# Designing a minibinder against acetolactate synthase

The target is the large subunit of acetolactate synthase isozyme 1 from Actinomycetes, possibly just one domain of it.

Target sequence: MLDIRDALGALLERESTALTVTTCGYITRDVYNIRDRANHFYLVGSMGMAAPIGLGIALAHPDRRVLVLDGDGSFAMNPGCLPMIAEHRPDLVHVVLDNGAHESTGGQRTVALGDPAAMALAAGYAAAHTVDDLDQLAALDLTGTPTLVRIRCKPRSHPAGQRVQQTPQQLVERFRAQLADPAAHLEGAV

Starting binder sequence: GIYYSAAAFAYELFIAFAEGDGKKAKKVLKKYFKKNKPKWSKDVVKAFKDLIKILEKQEKKGGGVDREDLIDTALSVAQILGEEEEDDS

Here is the predicted structure of the unmutated complex.
């Protein structure tokens, strides 16, 4: 099982140019504190919305890869996302960070998630993977999309970092600029 | 629960915007607004009305809806719903 920050760090390095949508709560705060980028869209709330937003972005910008960073709780709220994403065949990497707890609810155990990777393949994803360590994560072939990556994570043992400093409206505006001018993210815009 | 309708709404809205179908996006927004208005704060009700007005205004002019305004509207809706659903009171 991985430390969630190590897993996120590896993903953000590997997929640095992907348009990235993060579910609300601790996953967003972790991404923000590891490496904030202008091509990141942080949800302030509404569990279960990262996947539909990611799908819509990928369909509007088919030349861009979309990375969706989902939690086990957020994914459990909307498993119906899988057939919707599979039907439209976006260039989308769908990550489920699975620690078996709702950290926003004080680390209580989540409802049993099942096997998201097997569910994604059955729904028609091009690929799906379950990883238990950083070597497995680093070795993934992410060229087949849509793909789902289930990352088995250790329970969080310490609090999340600094809260996102941008307002929700600032996050919308900066992300829109990334959609309109892809070269802006190469210039180090924040 | 009732929160499953928010996810279905998000799919319908973002797909309509990705397709550039401003009429469909307006219908989806109006349907969700009508269903949820009694439960929402005055600030959320006003924000949704303003977004619906933007789409109605562009449709009335007969020009295509600016894709960036549609995407901005959809992303703004996601954040408005997130703020309303957070326990910030």
């Amino acid at each position: 099982m991985l430390d969630i920050r190590d897993a996120l760090g590896a993903l953000l390095e590997r997929e640095s140019t992907a348009l990235t949508v993060t579910t609300c709560g601790y996953i967003t705060r972790d991404v923000y504190n590891i490496r904030d980028r202008a091509n990141h869209f942080y949800l302030v709330g509404s569990m279960g919305m990262a996947a539909p937003i990611g799908l819509g972005i990928a369909l509007a910008h088919p030349d861009r890869r979309v990375l969706v960073l989902d939690g086990d709780g957020s994914f459990a709220m909307n498993p119906g996302c899988l057939p919707m994403i599979a039907e439209h065949r976006p260039d989308l990497v769908h990550v489920v960070l699975d620690n078996g707890a709702h950290e926003s609810t004080g680390g209580q155990r989540t409802v049993a998630l099942g096997d998201p990777a097997a569910m994604a393949l059955a729904a028609g994803y091009a690929a799906a993977h379950t990883v238990d360590d950083l070597d497995q994560l680093a070795a993934l072939d992410l060229t087949g999309t849509p793909t789902l990556v289930r990352i088995r994570c250790k329970p969080r043992s310490h609090p999340a970092g600094q809260r996102v400093q941008q307002t929700p409206q600032q996050l919308v505006e900066r992300f829109r600029a990334q959609l309109a001018d892809p070269a802006a993210h190469l210039e180090g815009a924040v | 629960g009732i929160y499953y309708s928010a996810a279905a709404f998000a799919y319908e809205l973002f797909i309509a915007f990705a397709e550039g179908d401003g009429k469909k996006a307006k219908k989806v927004l109006k349907k969700y607004f009508k269903k949820n208005k009694p439960k929402w704060s005055k600030d959320v009700v006003k924000a949704f009305k303003d977004l619906i007005k933007i789409l109605e205004k562009q449709e009335k002019k007969g020009g295509g809806v600016d894709r960036e305004d549609l995407i901005d509207t959809a992303l703004s809706v996601a954040q408005i719903l997130g703020e309303e659903e957070e326990d910030d009171s």

Every structure and every effect on binding described here is a computer prediction, not a measurement.

1. Might A10N and L75F make the starting design a weaker binder? Yes, far weaker in the prediction. Binder Ala10 rests on target Pro52, and Leu75 on target Phe41, Val172 and Phe175. The variant cannot be placed reliably; added polarity or bulk may disturb these nonpolar patches. The starting sequence remains the working design.

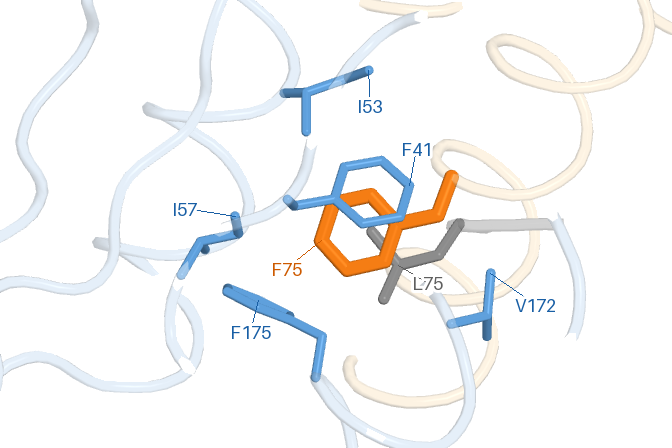
L75F near target Phe41, Val172 and Phe175, with the old side chain gray, the new one orange and target residues blue. These views use one predicted model apiece and draw its polar contacts as dashes; some don't hold up in repeat predictions, and the text doesn't count them.

2. With I15V, R67P and S76G, is predicted binding tightened or loosened? Loosened, by the look of it. Originally, binder Ile15 meets target Met84, Arg67 meets target Ala60, and Ser76 grazes target Val172. The new pose is uncertain, perhaps because proline and glycine destabilize the binder's fourth helix.

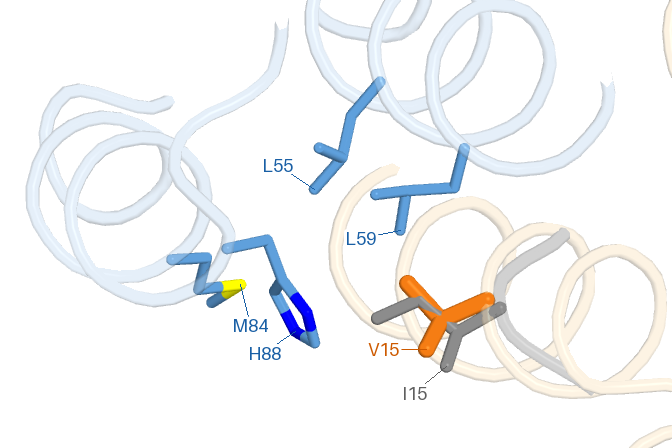
I15V near target Leu55, Leu59, Met84 and His88.

3. Is the binder expected to bind better with A7F, F14E and E86F? No, much worse. Binder Phe14 normally covers target Ile53 and Gly56, while Ala7 and Glu86 only brush the target. No dependable pose emerges. A charge on that nonpolar patch is a plausible cause, as is crowding at position 7.

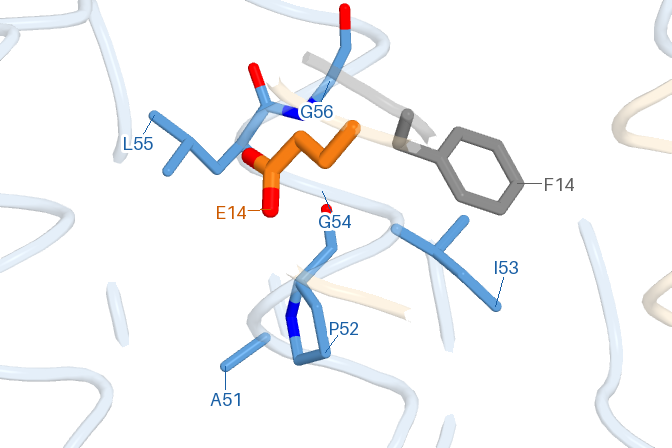
F14E, laid onto the earlier pose, near target Pro52, Ile53 and Gly56.

4. Would I15G and E86M weaken binding? No, it is predicted to be about equivalent, and neither is kept. Binder Gly15 almost loses touch with target Met84, while Met86 settles against target Val44. Either the effects offset each other or neither contact matters much.

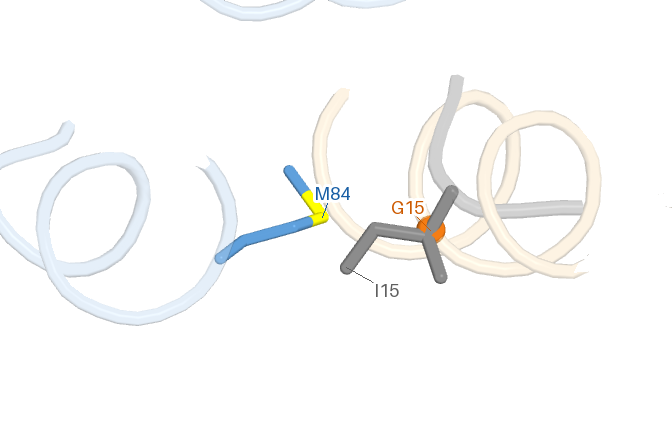
I15G near target Met84, with the old binder laid onto the new pose.

5. Do Y11A, I71F and D72I tighten or loosen the modelled binding? They tighten it, and all three enter the working design. Binder Ala11 keeps target Pro52 and Met84 but gives up Asn78 and Cys81. Phe71 extends from target Ala60 to Gly56 and Ile57, while binder Arg67 leaves Ala60. Ile72 still lies against target Arg176, without the aspartate's salt bridge. Broader nonpolar coverage of the target helix may help, though no substitution can be credited alone.

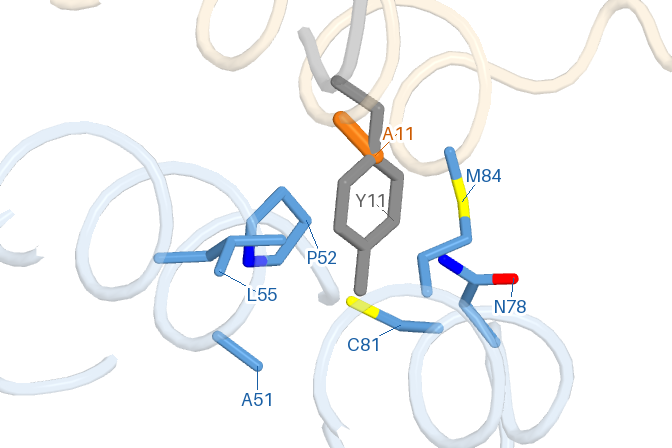
Y11A near target Pro52, Asn78, Cys81 and Met84.

6. Does predicted binding improve with F14W and E83T? No, it is far worse. Binder Trp14 keeps target Ile53 and adds Gly56, but Thr83 slips back from target Pro168. Binder Ile15 also loses target Leu55 and His88, and Glu68 loses its hydrogen bond to target His61. The larger ring may shift the binder, or threonine may be too short.

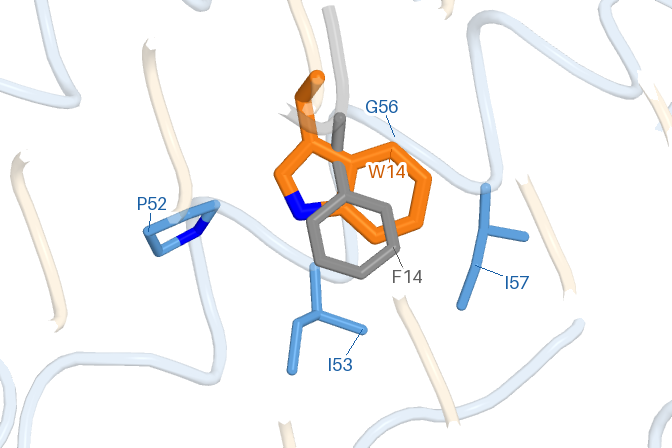
F14W near target Pro52, Ile53, Gly56 and Ile57.

7. Could E68R and D69S make this a weaker binder? Yes, the prediction is weaker. Binder Glu68 hydrogen-bonds to target His61 and touches Leu179; Arg68 instead bonds to the backbone of target Ala60 and leans on His61. Ser69 lacks the salt bridge from Asp69 to target Arg176. Removing both acids near an arginine probably costs electrostatic attraction.

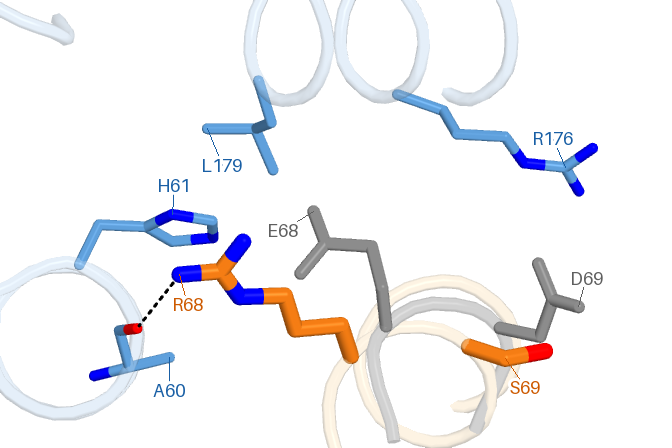
E68R and D69S near target Ala60, His61, Arg176 and Leu179.

8. With S76P and E85Q, is binding expected to tighten or loosen? It appears to loosen sharply, leaving no trustworthy pose. In the working design, binder Ser76 hydrogen-bonds to target Gln169 through side chain and backbone, and Glu85 bonds to target Ser46. Proline lacks both a hydroxyl and an amide hydrogen and can kink a helix, making it the likelier cause.

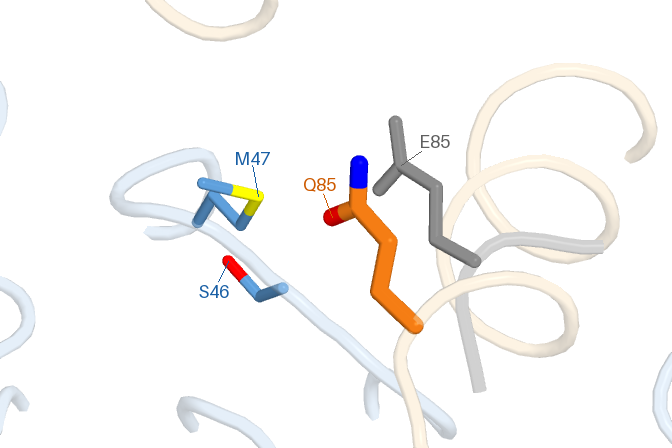
E85Q near target Ser46 and Met47.

9. Does the binder bind better with I15L and Q79L? No, far worse by prediction, and its placement is unresolved. Binder Ile15 had touched target Leu55, Met84 and His88. Gln79 had nestled against target Phe41 and Pro168 while hydrogen-bonding to the backbones of Tyr42 and Val44. Leucine cannot make those bonds, which probably matters more, since position 15 tolerated glycine in round 4.

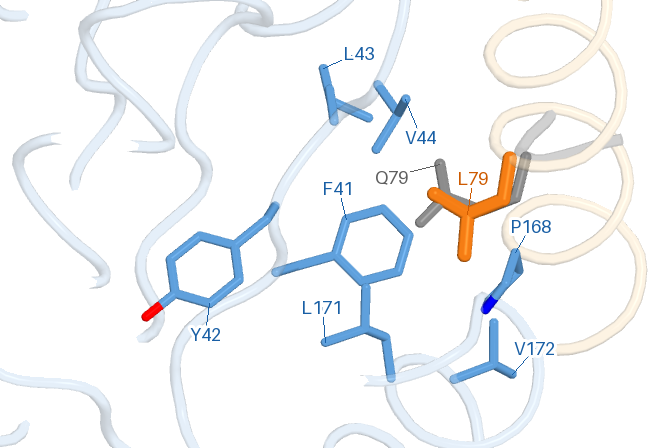
Q79L near target Phe41, Tyr42, Val44 and Pro168.

10. Might F14A, I15V and I72L weaken the modelled binding? Yes, greatly. Binder Phe14 had covered target Ile53, with Ile15 on target Leu55, Met84 and His88, and Ile72 on target Arg176. The variant finds no convincing position. Removing the ring is the most drastic change and may leave a gap, although I15V also featured in round 2's decline.

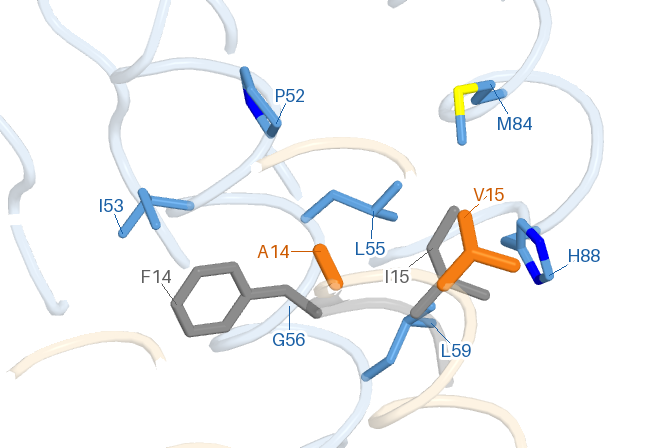
I15V and F14A near target Ile53, Leu55, Met84 and His88.

11. With G82D and E83Q, is predicted binding tightened or loosened? Tightened greatly, and both join the working design. Binder Gly82 only skimmed the target loop; Asp82 fits against target Leu43, Val44 and Met49 and hydrogen-bonds to the backbones of Val44 and Gly45. Gln83 keeps the contact with target Pro168. Binder Ala6 gains target Met47 and Met49, while Ile15 loses Met84 and His88, and Gln79 its bond to Val44. A carboxylate suits exposed backbone amides, so Asp82 is the likely driver, though it is never tested alone.

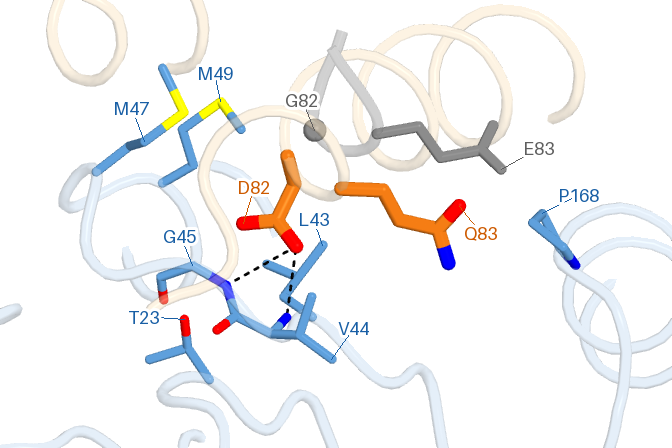
G82D and E83Q near target Leu43, Val44, Gly45, Met49 and Pro168.

12. Is binding expected to be better with A7L, Q79F and D87S? No, much worse, with no reliable pose. Binder Ala7 had sat against target Gly48 and Asn78, and Gln79 had bonded to the backbone of target Tyr42. Asp87 had hydrogen-bonded to target Gly25, Val44 and Ser46. Phenylalanine cannot replace glutamine's bond, serine may not reach all of aspartate's partners, and leucine may crowd its site.

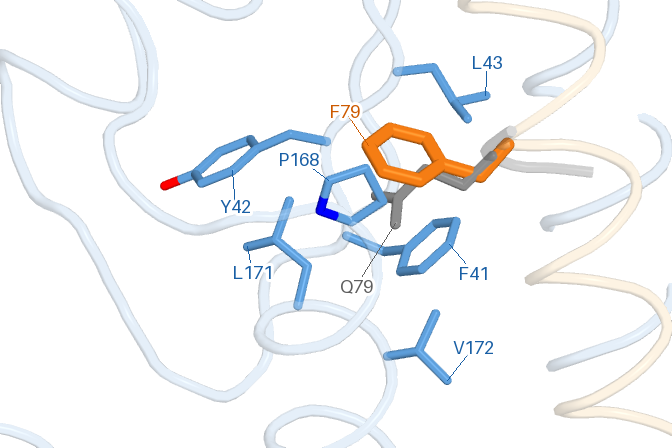
Q79F near target Phe41, Tyr42, Pro168 and Leu171.

13. Would E85Y and E86Y make the binder weaker? No, just about equivalent in the prediction, so the working design stands. Binder position 85 moves from target Met47 to Gly45, and Tyr86 keeps target Val44 but forfeits the salt bridge to Arg163. Binder Asp69 loses its bridge to target Arg176, while Asp82 gains hydrogen bonds to target Ser46, possibly compensating.

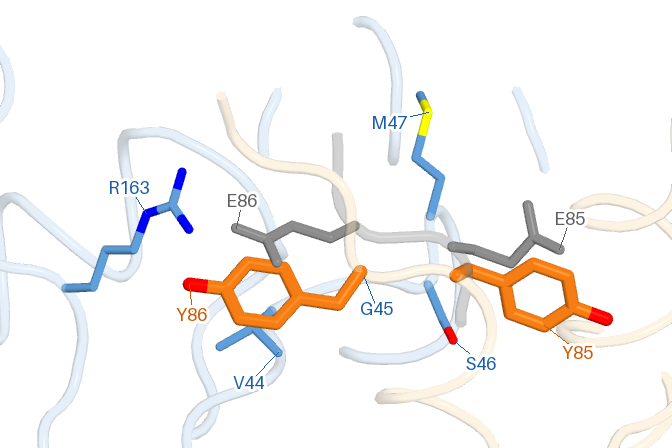
E86Y and E85Y near target Val44, Gly45, Met47 and Arg163.

14. Do A7P, A8G and A10L tighten or loosen predicted binding? Seemingly neither, and none is carried forward. Binder Pro7 adds target Met49 to Gly48 and Asn78, and Leu10 adds target Ile53 to Met49 and Pro52. Position 8 stays clear of the target. Losses elsewhere, including binder Ala6 from target Met47 and Ala11 from Pro52, may cancel the gains.

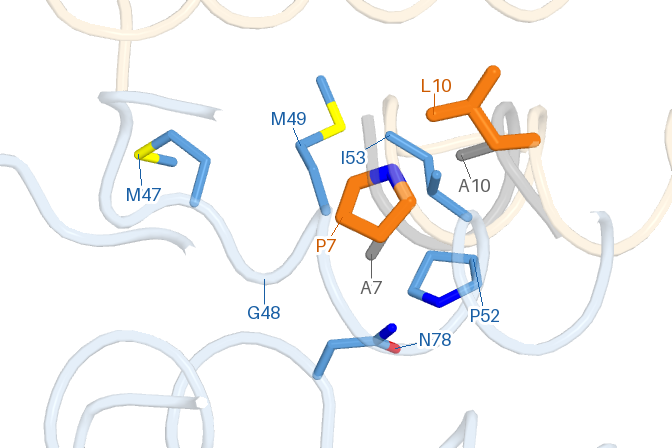
A7P and A10L near target Gly48, Met49, Pro52, Ile53 and Asn78.

15. Does the modelled binding improve with A7L, E85R and E86P? No, it is far worse. Binder Leu7 adds target Met49, but neighboring Ala6 loses both Met47 and Met49. Arg85 shifts from target Met47 to Gly45, and Pro86 loses target Val44 and the Arg163 salt bridge. Similar changes were tolerated in rounds 13 and 14, so contacts alone do not explain the drop.

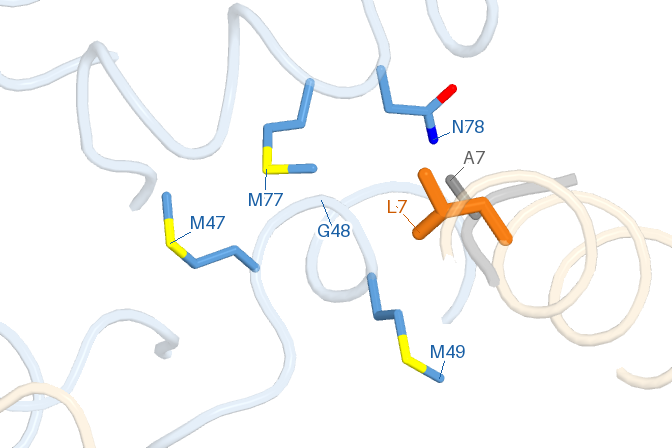
A7L near target Met47, Gly48, Met49 and Asn78.

16. Could A6N, A10V and L75D weaken binding? Yes, severely, according to a prediction that leaves the pose in doubt. Binder Ala6 and Ala10 had rested on the target's Met47, Met49 and Pro52 patch, and Leu75 against target Phe41 and Phe175. Burying a charge beside those rings is probably costly, and asparagine may suit the methionines poorly.

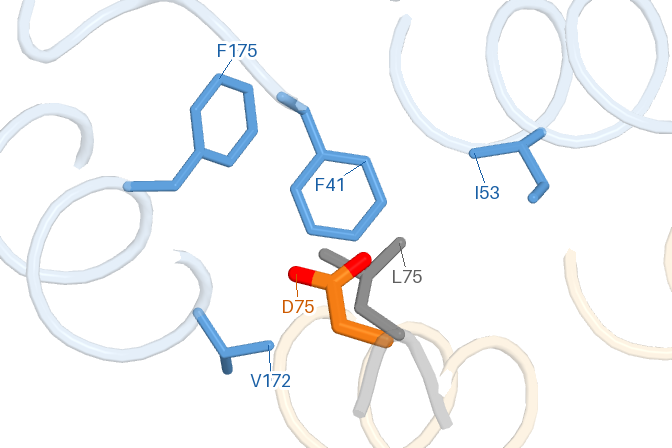
L75D near target Phe41, Ile53, Val172 and Phe175.

The best design is the one from round 11, carrying Y11A, I71F, D72I, G82D and E83Q. It is predicted to bind far better than the start, with a confidently modelled interface.

Final binder sequence: GIYYSAAAFAAELFIAFAEGDGKKAKKVLKKYFKKNKPKWSKDVVKAFKDLIKILEKQEKKGGGVDREDLFITALSVAQILDQEEEDDS

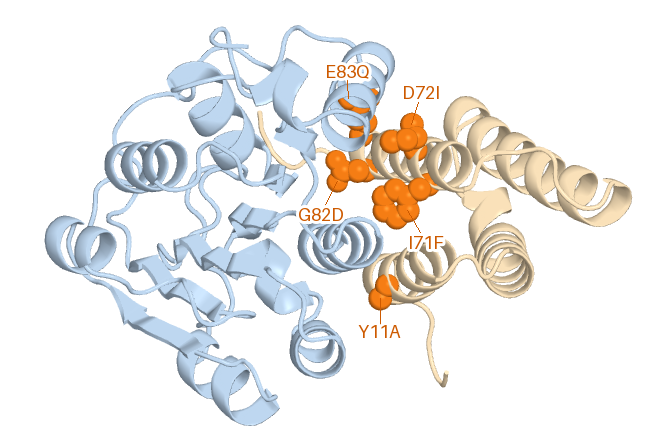
The final complex, with the target pale blue, the binder pale orange and side chains that differ from the start as orange spheres.

Because substitutions always came in groups, preferences at single positions are inferences. The predictions favor a nonpolar face on the binder's first and fourth helices: Phe14 on target Ile53, Phe71 along target Gly56, Ile57 and Ala60, and Leu75 against target Phe41 and Phe175. Alanines at binder positions 6, 7, 10 and 11 suit the surface from target Met47 to Pro52, although Pro7 and Leu10 are tolerated together.

They also favor polar groups that meet the target's backbone: Gln79 at target Tyr42, Asp82 at Val44 and Gly45, and Asp87 around Gly25 and Ser46. Binder Gln83 sits on target Pro168, and acids at binder positions 68 and 69 suit target His61 and Arg176. Positions 85 and 86 are more flexible, accepting tyrosines.

The predictions argue against replacing binder Phe14 or Leu75, putting leucine or phenylalanine at position 7 or 79, and introducing proline into the fourth helix.